# A nanobody against an OsmC family protein

The target is an OsmC family protein from an Acidimicrobiia bacterium. The site is helical, with one stretch presenting threonine, phenylalanine and asparagine side chains, and another mixing arginines with small residues. All structures and outcomes here come from a prediction model, and real binding may differ.

Target: MMRIQVDQVDGRRFKVAARGVELIVDDTMEAGGPGDGFRPSELLMGALATCMAGTMLTFARNQDIPVHGISIFVEDETAEHPERIGTMVVDMKVAADATDRQVRSLERVAAACKIHNTLERSPDIQLAFTVKS

Starting nanobody: QVKLQESGGGLVQPGGSLRLSCASSVPVSSFLLIGWYRQAPGKQRELVAGIFVGGGTDYADSVKGRFTISRDDAKNTVFLQMNSLTTEDTAVYYCNAMLIRGFVLNQYWGQGTQVTVSS

Predicted starting complex, target first:
């Protein structure tokens, strides 16, 4: 079971923490707020990209496929009713010593990561909600 | 515990066909990749065919066009249809499955089934 904690720092800035690791989420729009945090949608895209890379690297190491570098760009497109991320376009560039067959396997494995599966098969979200005076 | 059990091996003449089965003790849809390796005497174990959880398939060049991998999720079984067999296909065939949980990959192997192609 994985657990994270999110606490409001001030205003619309939040600290996300797990296992002694922290990052800042800042819902300050645009125009150039201090820029010291990620937006929620950026974390979602980053979670997908890093999950794809990690899963692919695990497979590559198991199969003795040398991987020298990975760069991933993710762009989203909004869907409506309700407003949501409707499309994520993932551009994954991998430097590796791989045969054509191995390249196909790396691609398939990247697309089979846990976060990808989670987005394809929405989790049951259970909310407990309490207001204190 | 994951267990894989192969069946369907045997002796066959060149040009003949065999169908191998691999029964799994857990749903085959749980595996990232499940398929077949083979090992001839004195040689390294080599990939023959695999089927990914998303349905994509992969084949060694030496069997492409002659062998077909498929799976039946309801029966928890993976099949390898082997056509146009030659003496070079003689080997012990092993079912192999890869399960990934987090960033840990585990492999499971069956005990193997002998395929002998001989006049």
């Amino acid at each position: 079971m994985m657990r994270i904690q999110v606490d409001q720092v001030d205003g619309r800035r939040f600290k996300v923490a797990a296992r002694g690791v922290e990052l800042i989420v800042d819902d300050t729009m645009e125009a150039g707020g201090p820029g010291d945090g990620f937006r929620p949608s950026e974390l979602l895209m980053g979670a997908l990209a890093t999950c794809m890379a990690g899963t692919m690297l695990t497979f590559a190491r198991n199969q003795d496929i040398p991987v020298h570098g990975i760069s991933i760009f993710v762009e989203d497109e909004t869907a409506e009713h309700p407003e949501r991320i409707g499309t994520m376009v993932v551009d994954m560039k991998v430097a590796a010593d791989a045969t054509d067959r191995q390249v196909r396997s790396l691609e398939r494995v990247a697309a089979a990561c846990k976060i990808h599966n989670t987005l394809e098969r929405s989790p049951d979200i259970q909310l407990a909600f309490t207001v204190k005076s | 515990q994951v267990k894989l059990q192969e069946s369907g091996g045997g002796l066959v003449q060149p040009g003949g066909s065999l169908r191998l089965s691999c029964a799994s003790s857990v749903p085959v849809s749980s595996f990232l990749l499940i398929g077949w390796y083979r090992q001839a005497p004195g040689k390294q174990r080599e990939l023959v065919a695999g089927i990914f959880v998303g349905g994509g398939t992969d084949y060694a060049d030496s069997v492409k066009g002659r062998f077909t991998i498929s799976r039946d999720d309801a029966k928890n079984t993976v099949f390898l249809q082997m056509n146009s067999l030659t003496t070079e296909d003689t080997a012990v065939y092993y079912c192999n499955a890869m399960l990934i949980r987090g960033f840990v990959l585990n492999q499971y192997w069956g005990q193997g089934t002998q395929v002998t192609v001989s006049s």

Numbering is sequential along each chain, not by an antibody scheme. Initially, the binder's CDR3 lies along target residues C51 to N62, CDR2 faces R101 to V109, and CDR1 touches both stretches. Each variant is made from the incumbent, the best design so far, and compared with it.

## The CDR loops across both stretches

The first variant, F103->W in CDR3, ranks higher and becomes the incumbent. The phenylalanine lies against the target's C51, G54 and T55, whereas tryptophan rests on G54; both keep a backbone hydrogen bond to T58. Glycine has no side chain, so it may leave a flat patch that a broader ring covers better.

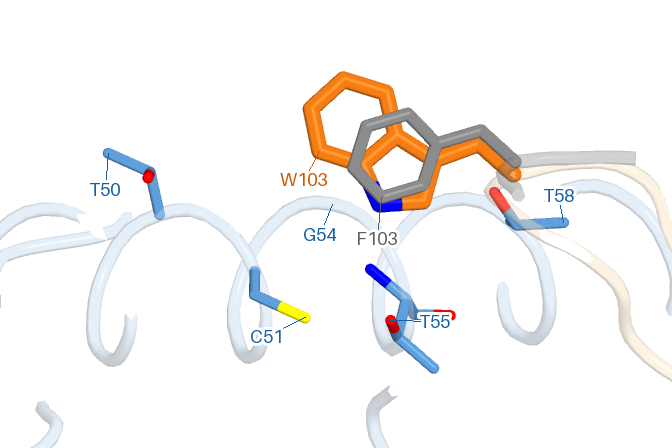
F103->W near target T50, C51, G54, T55 and T58, with the old side chain gray, the new one orange and target residues blue. Only one of the repeated predictions is pictured each time, with dashes for its possible hydrogen bonds; only those that persist from model to model count as bonds in the text.

With L32->I/V53->M, predicted binding is stronger, and both are carried forward. In CDR1, I32 keeps leucine's contact with target V109 and adds A112. In CDR2, M53 settles against A112, which valine only grazes. Binder D58 also gains a salt bridge to target R101. Fuller nonpolar coverage plausibly helps, but neither substitution can be credited alone.

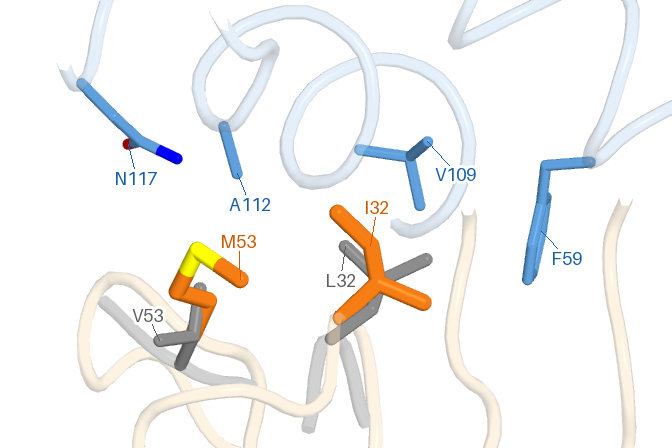
L32->I/V53->M with target F59, V109, A112 and N117.

I100->M in CDR3 is predicted to be helpful and joins the incumbent. Isoleucine touches target T58, while methionine reaches T55 as well. Its longer, flexible chain probably fits between the threonines more easily.

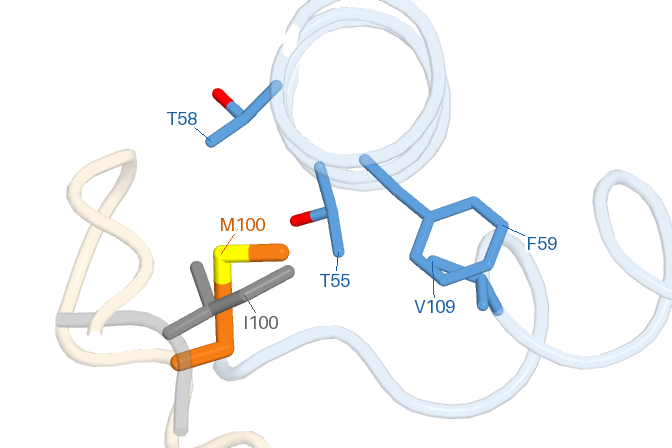
I100->M with target T55, T58, F59 and V109.

Predicted affinity is about the same for G54->L in CDR2, so the incumbent stands. The glycine has no steady partner, and leucine meets target A111, A112 and H116. Added contact need not bring added benefit.

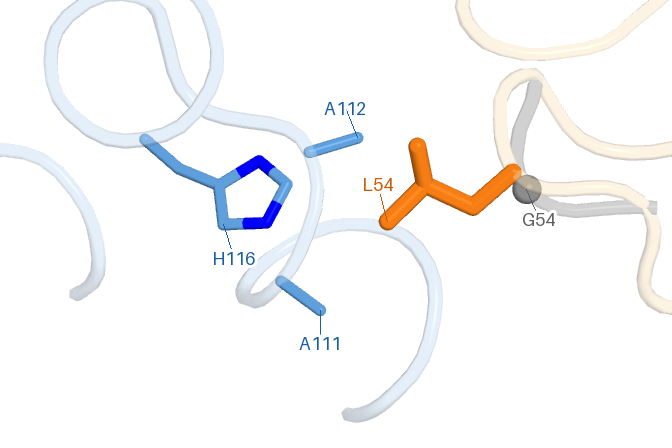
G54->L with target A111, A112 and H116.

M100->F ranks far worse and is dropped. Phenylalanine retains the contacts with target T55 and T58 and even adds V109, so lost contacts are not the explanation. A rigid ring may crowd a space that methionine can bend to fit.

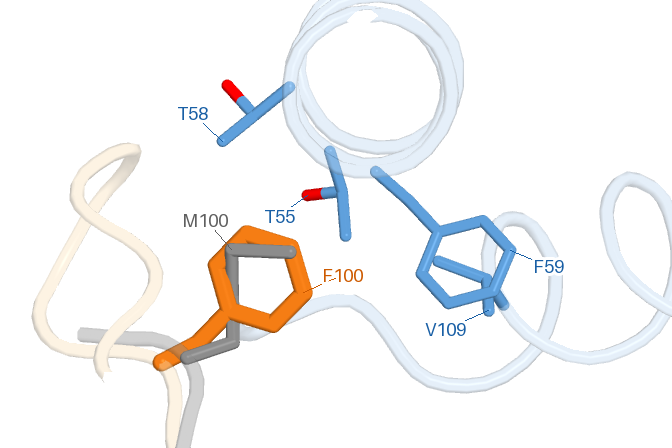
M100->F with target T55, T58, F59 and V109.

S29->D/G56->A gives higher predicted affinity and becomes the incumbent. CDR1 position 29 has no steady target contact before or after. In CDR2, alanine's methyl group rests on target R108, which glycine only brushes. Framework residue L47 also gains packing and a backbone hydrogen bond with target R101. These contacts may explain the gain, though the two substitutions are never separated.

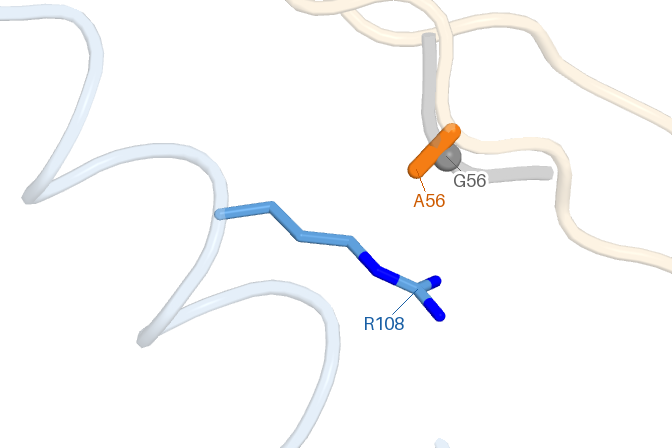
G56->A beside target R108.

## Around target F59, N62 and R101

For Y59->I/L105->E, predicted binding is far weaker, and the variant is set aside. The model cannot place it reliably on the target. In the incumbent, CDR2's Y59 only skims target R101, while CDR3's L105 lies against target F59 and N62. A charge beside that aromatic ring could be costly, but losing the tyrosine may also matter.

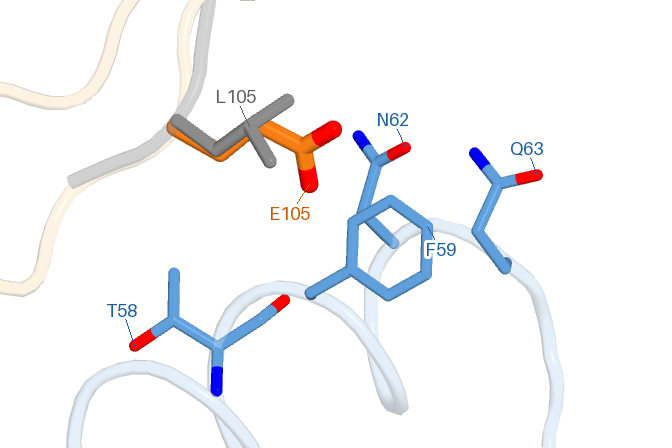
L105->E, with the variant laid onto the earlier design's pose, near target T58, F59, N62 and Q63.

Q107->N in CDR3 is predicted to be harmless, but brings no gain and is not kept. Both amides hydrogen-bond to target N62, so the shorter one appears to serve equally well.

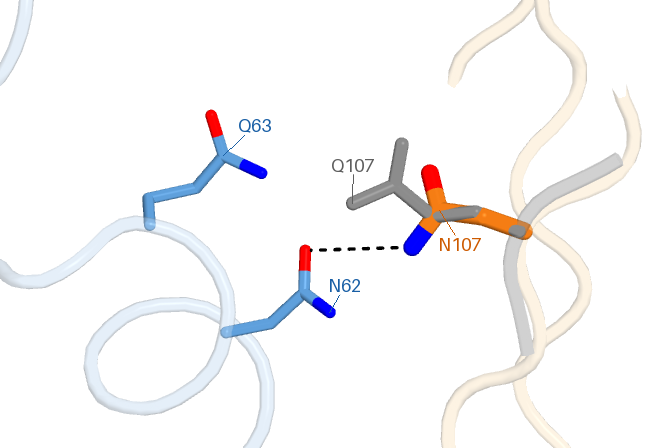
Q107->N with target N62 and Q63.

Y59->Q/M98->E ranks much lower, leaving the incumbent in place. In CDR3, E98 trades methionine's packing on target F59 for a hydrogen bond to Q63. Binder Q59 makes a backbone hydrogen bond to target R101, while L47 loses its contacts there. The new polar bonds seem a poor exchange for nonpolar packing.

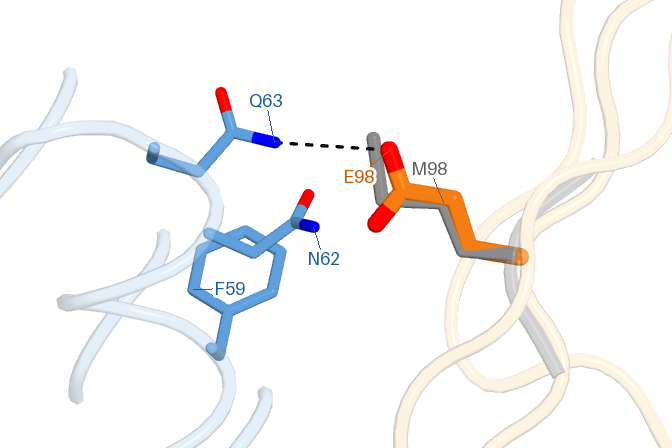
M98->E with target F59, N62 and Q63.

Predicted affinity is also much lower with Y59->R/Q107->F, which is discarded. F107 leans on target N62 but cannot reproduce the amide's hydrogen bond. Target R101 gains a backbone hydrogen bond with binder R59 and a salt bridge with binder D61, yet loses L47. Binder L33 also leaves target F59. The losses in both stretches apparently outweigh the gains.

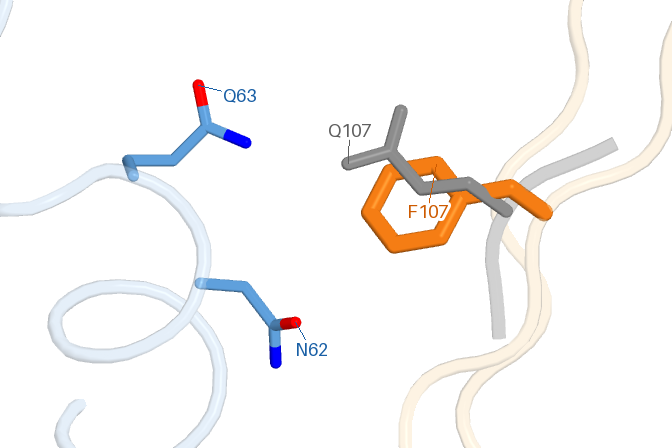
Q107->F with target N62 and Q63.

L33->F/M53->F is predicted to be harmful and is not adopted. CDR1's L33 touches target F59, but F33 finds no steady partner; F53 simply keeps the A112 contact. New contacts from binder M100 to target F59 and binder Q107 to target N62 do not compensate. One or both rings may be too bulky.

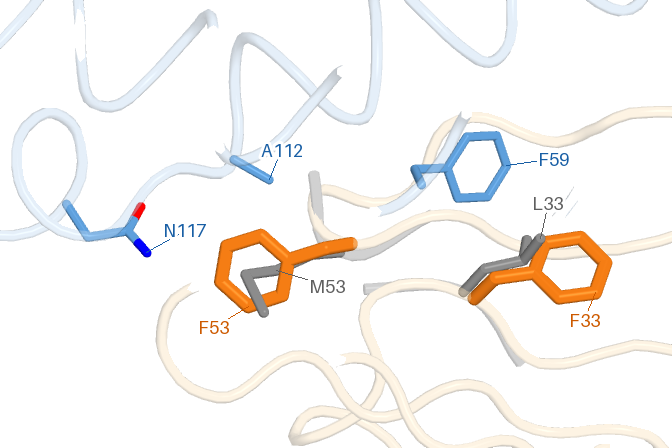
L33->F/M53->F with target F59, A112 and N117.

The CDR2 pair T57->D/Y59->R ranks worse, and the incumbent stays. D57 loses threonine's faint contact with target R108, and R59, like tyrosine, hardly reaches target R101. Such small contact changes leave the result unexplained.

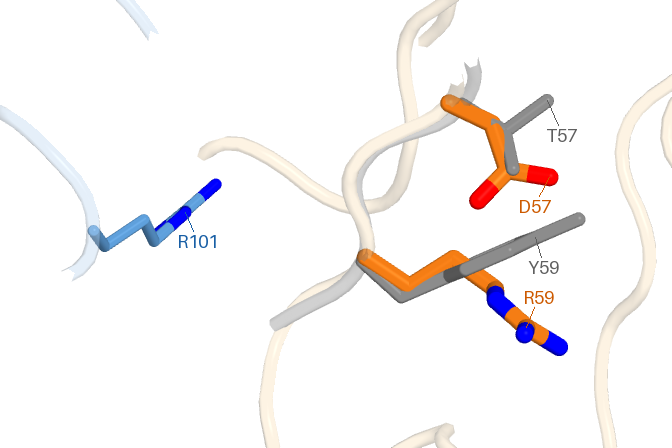
T57->D/Y59->R near target R101.

## CDR3 along the threonines

Predicted binding is weaker with V104->D/Q107->N, so neither is retained. N107 preserves the hydrogen bond to target N62, and position 104 only grazes target T58 either way. Because Q107->N alone makes little difference, the aspartate is the likelier cause, perhaps through an effect on the loop itself.

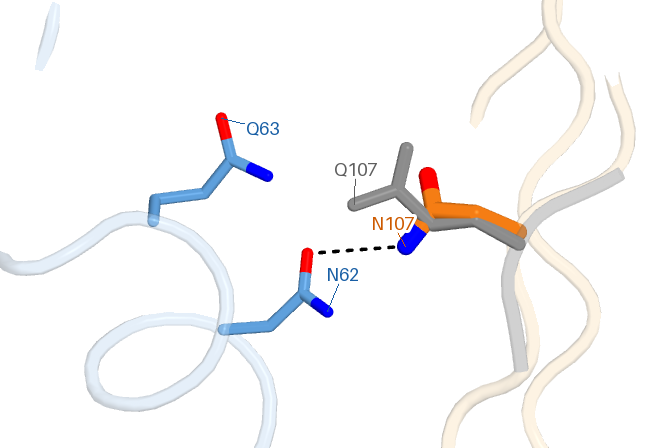
Q107->N, from the paired variant, with target N62 and Q63.

M100->A lowers predicted affinity sharply and is rejected. Alanine reaches neither T55 nor T58 on the target, and binder L47 loses its hold on R101. Taken with isoleucine and phenylalanine, this suggests that position 100 needs both reach and flexibility.

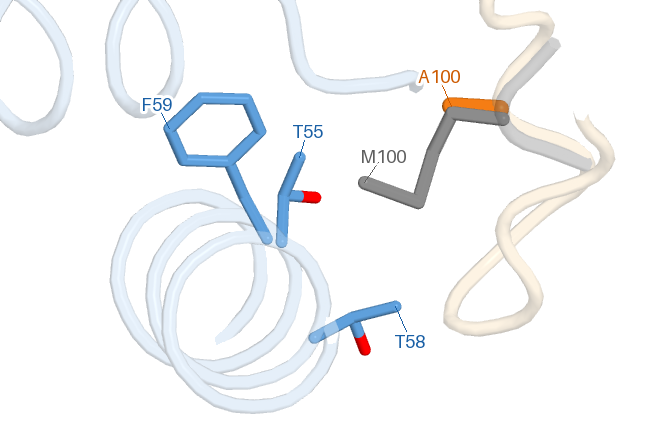
M100->A with target T55, T58 and F59.

## CDR2 against R101 to V109

F52->Y/D58->S ranks far lower and is not carried forward. Tyrosine keeps the ring's contacts with target S105, R108 and V109 and adds a hydrogen bond to S105. Serine, however, gives up the salt bridge to target R101, and L47's contacts there disappear too. The lost charge pairing is a plausible cause, though the tyrosine is not tested alone.

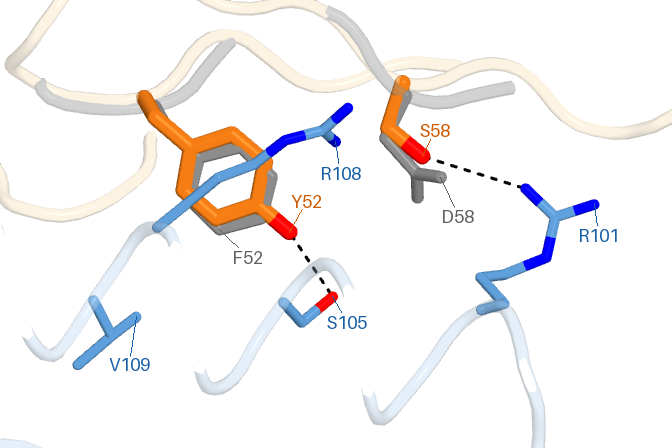
F52->Y/D58->S with target R101, S105, R108 and V109.

With F52->N/D58->A, predicted binding is far weaker, and the incumbent again stands. No reliable bound arrangement emerges. The variant removes both the ring that covers target S105, R108 and V109 and the charge that pairs with R101, so their contributions cannot be separated.

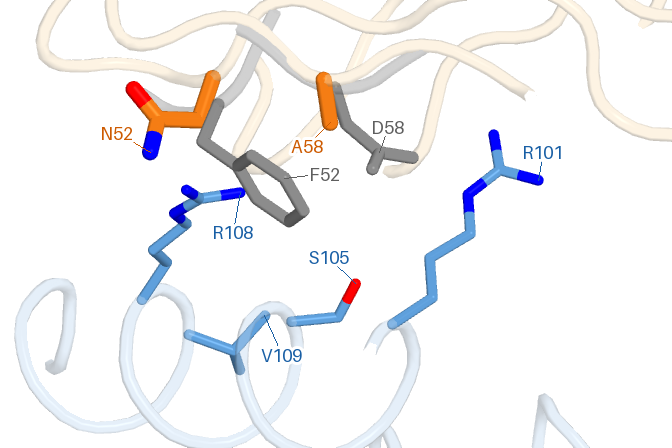
F52->N/D58->A, with the variant laid onto the earlier design's pose, near target R101, S105, R108 and V109.

## The whole interface

The best design carries S29->D/L32->I/V53->M/G56->A/I100->M/F103->W. It ranks far above the start, and its interface is predicted with confidence.

Final nanobody: QVKLQESGGGLVQPGGSLRLSCASSVPVDSFILIGWYRQAPGKQRELVAGIFMGGATDYADSVKGRFTISRDDAKNTVFLQMNSLTTEDTAVYYCNAMLMRGWVLNQYWGQGTQVTVSS

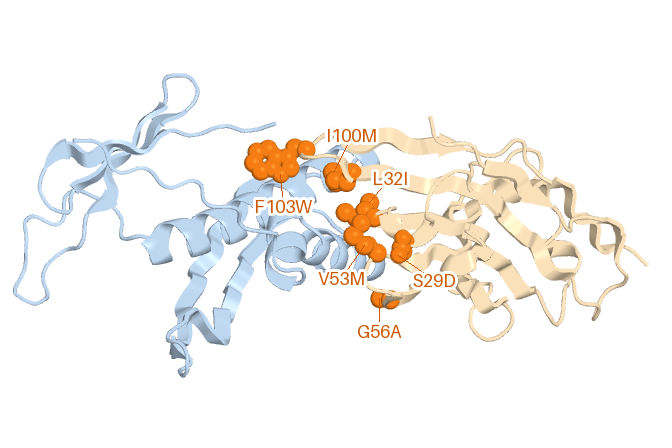
The final complex, with the target pale blue, the binder pale orange and side chains that differ from the start as orange spheres.

Along the first stretch, the predictions favor a broad aromatic at binder position 103 over target G54 and T55, and a flexible methionine at 100 against T55 and T58. Binder L33, M98 and L105 give target F59 nonpolar, aliphatic neighbors. Either amide at binder position 107 suits target N62.

Along the second, they favor nonpolar I32 and M53 near target A112, F52 across S105, R108 and V109, and a small A56 against R108. An acidic binder residue at 58 pairs with target R101, supported by framework L47. Much of this evidence comes from paired substitutions, so individual roles are less certain.

The predictions argue against alanine or phenylalanine at binder position 100, and more tentatively against acidic residues at 98, 104 or 105, rings at 33 and 53 together, and removing D58. Every variant replacing binder Y59 ranks lower, though each carries another substitution. Overall, the modelled interface favors well-fitted nonpolar side chains with the existing polar anchors preserved.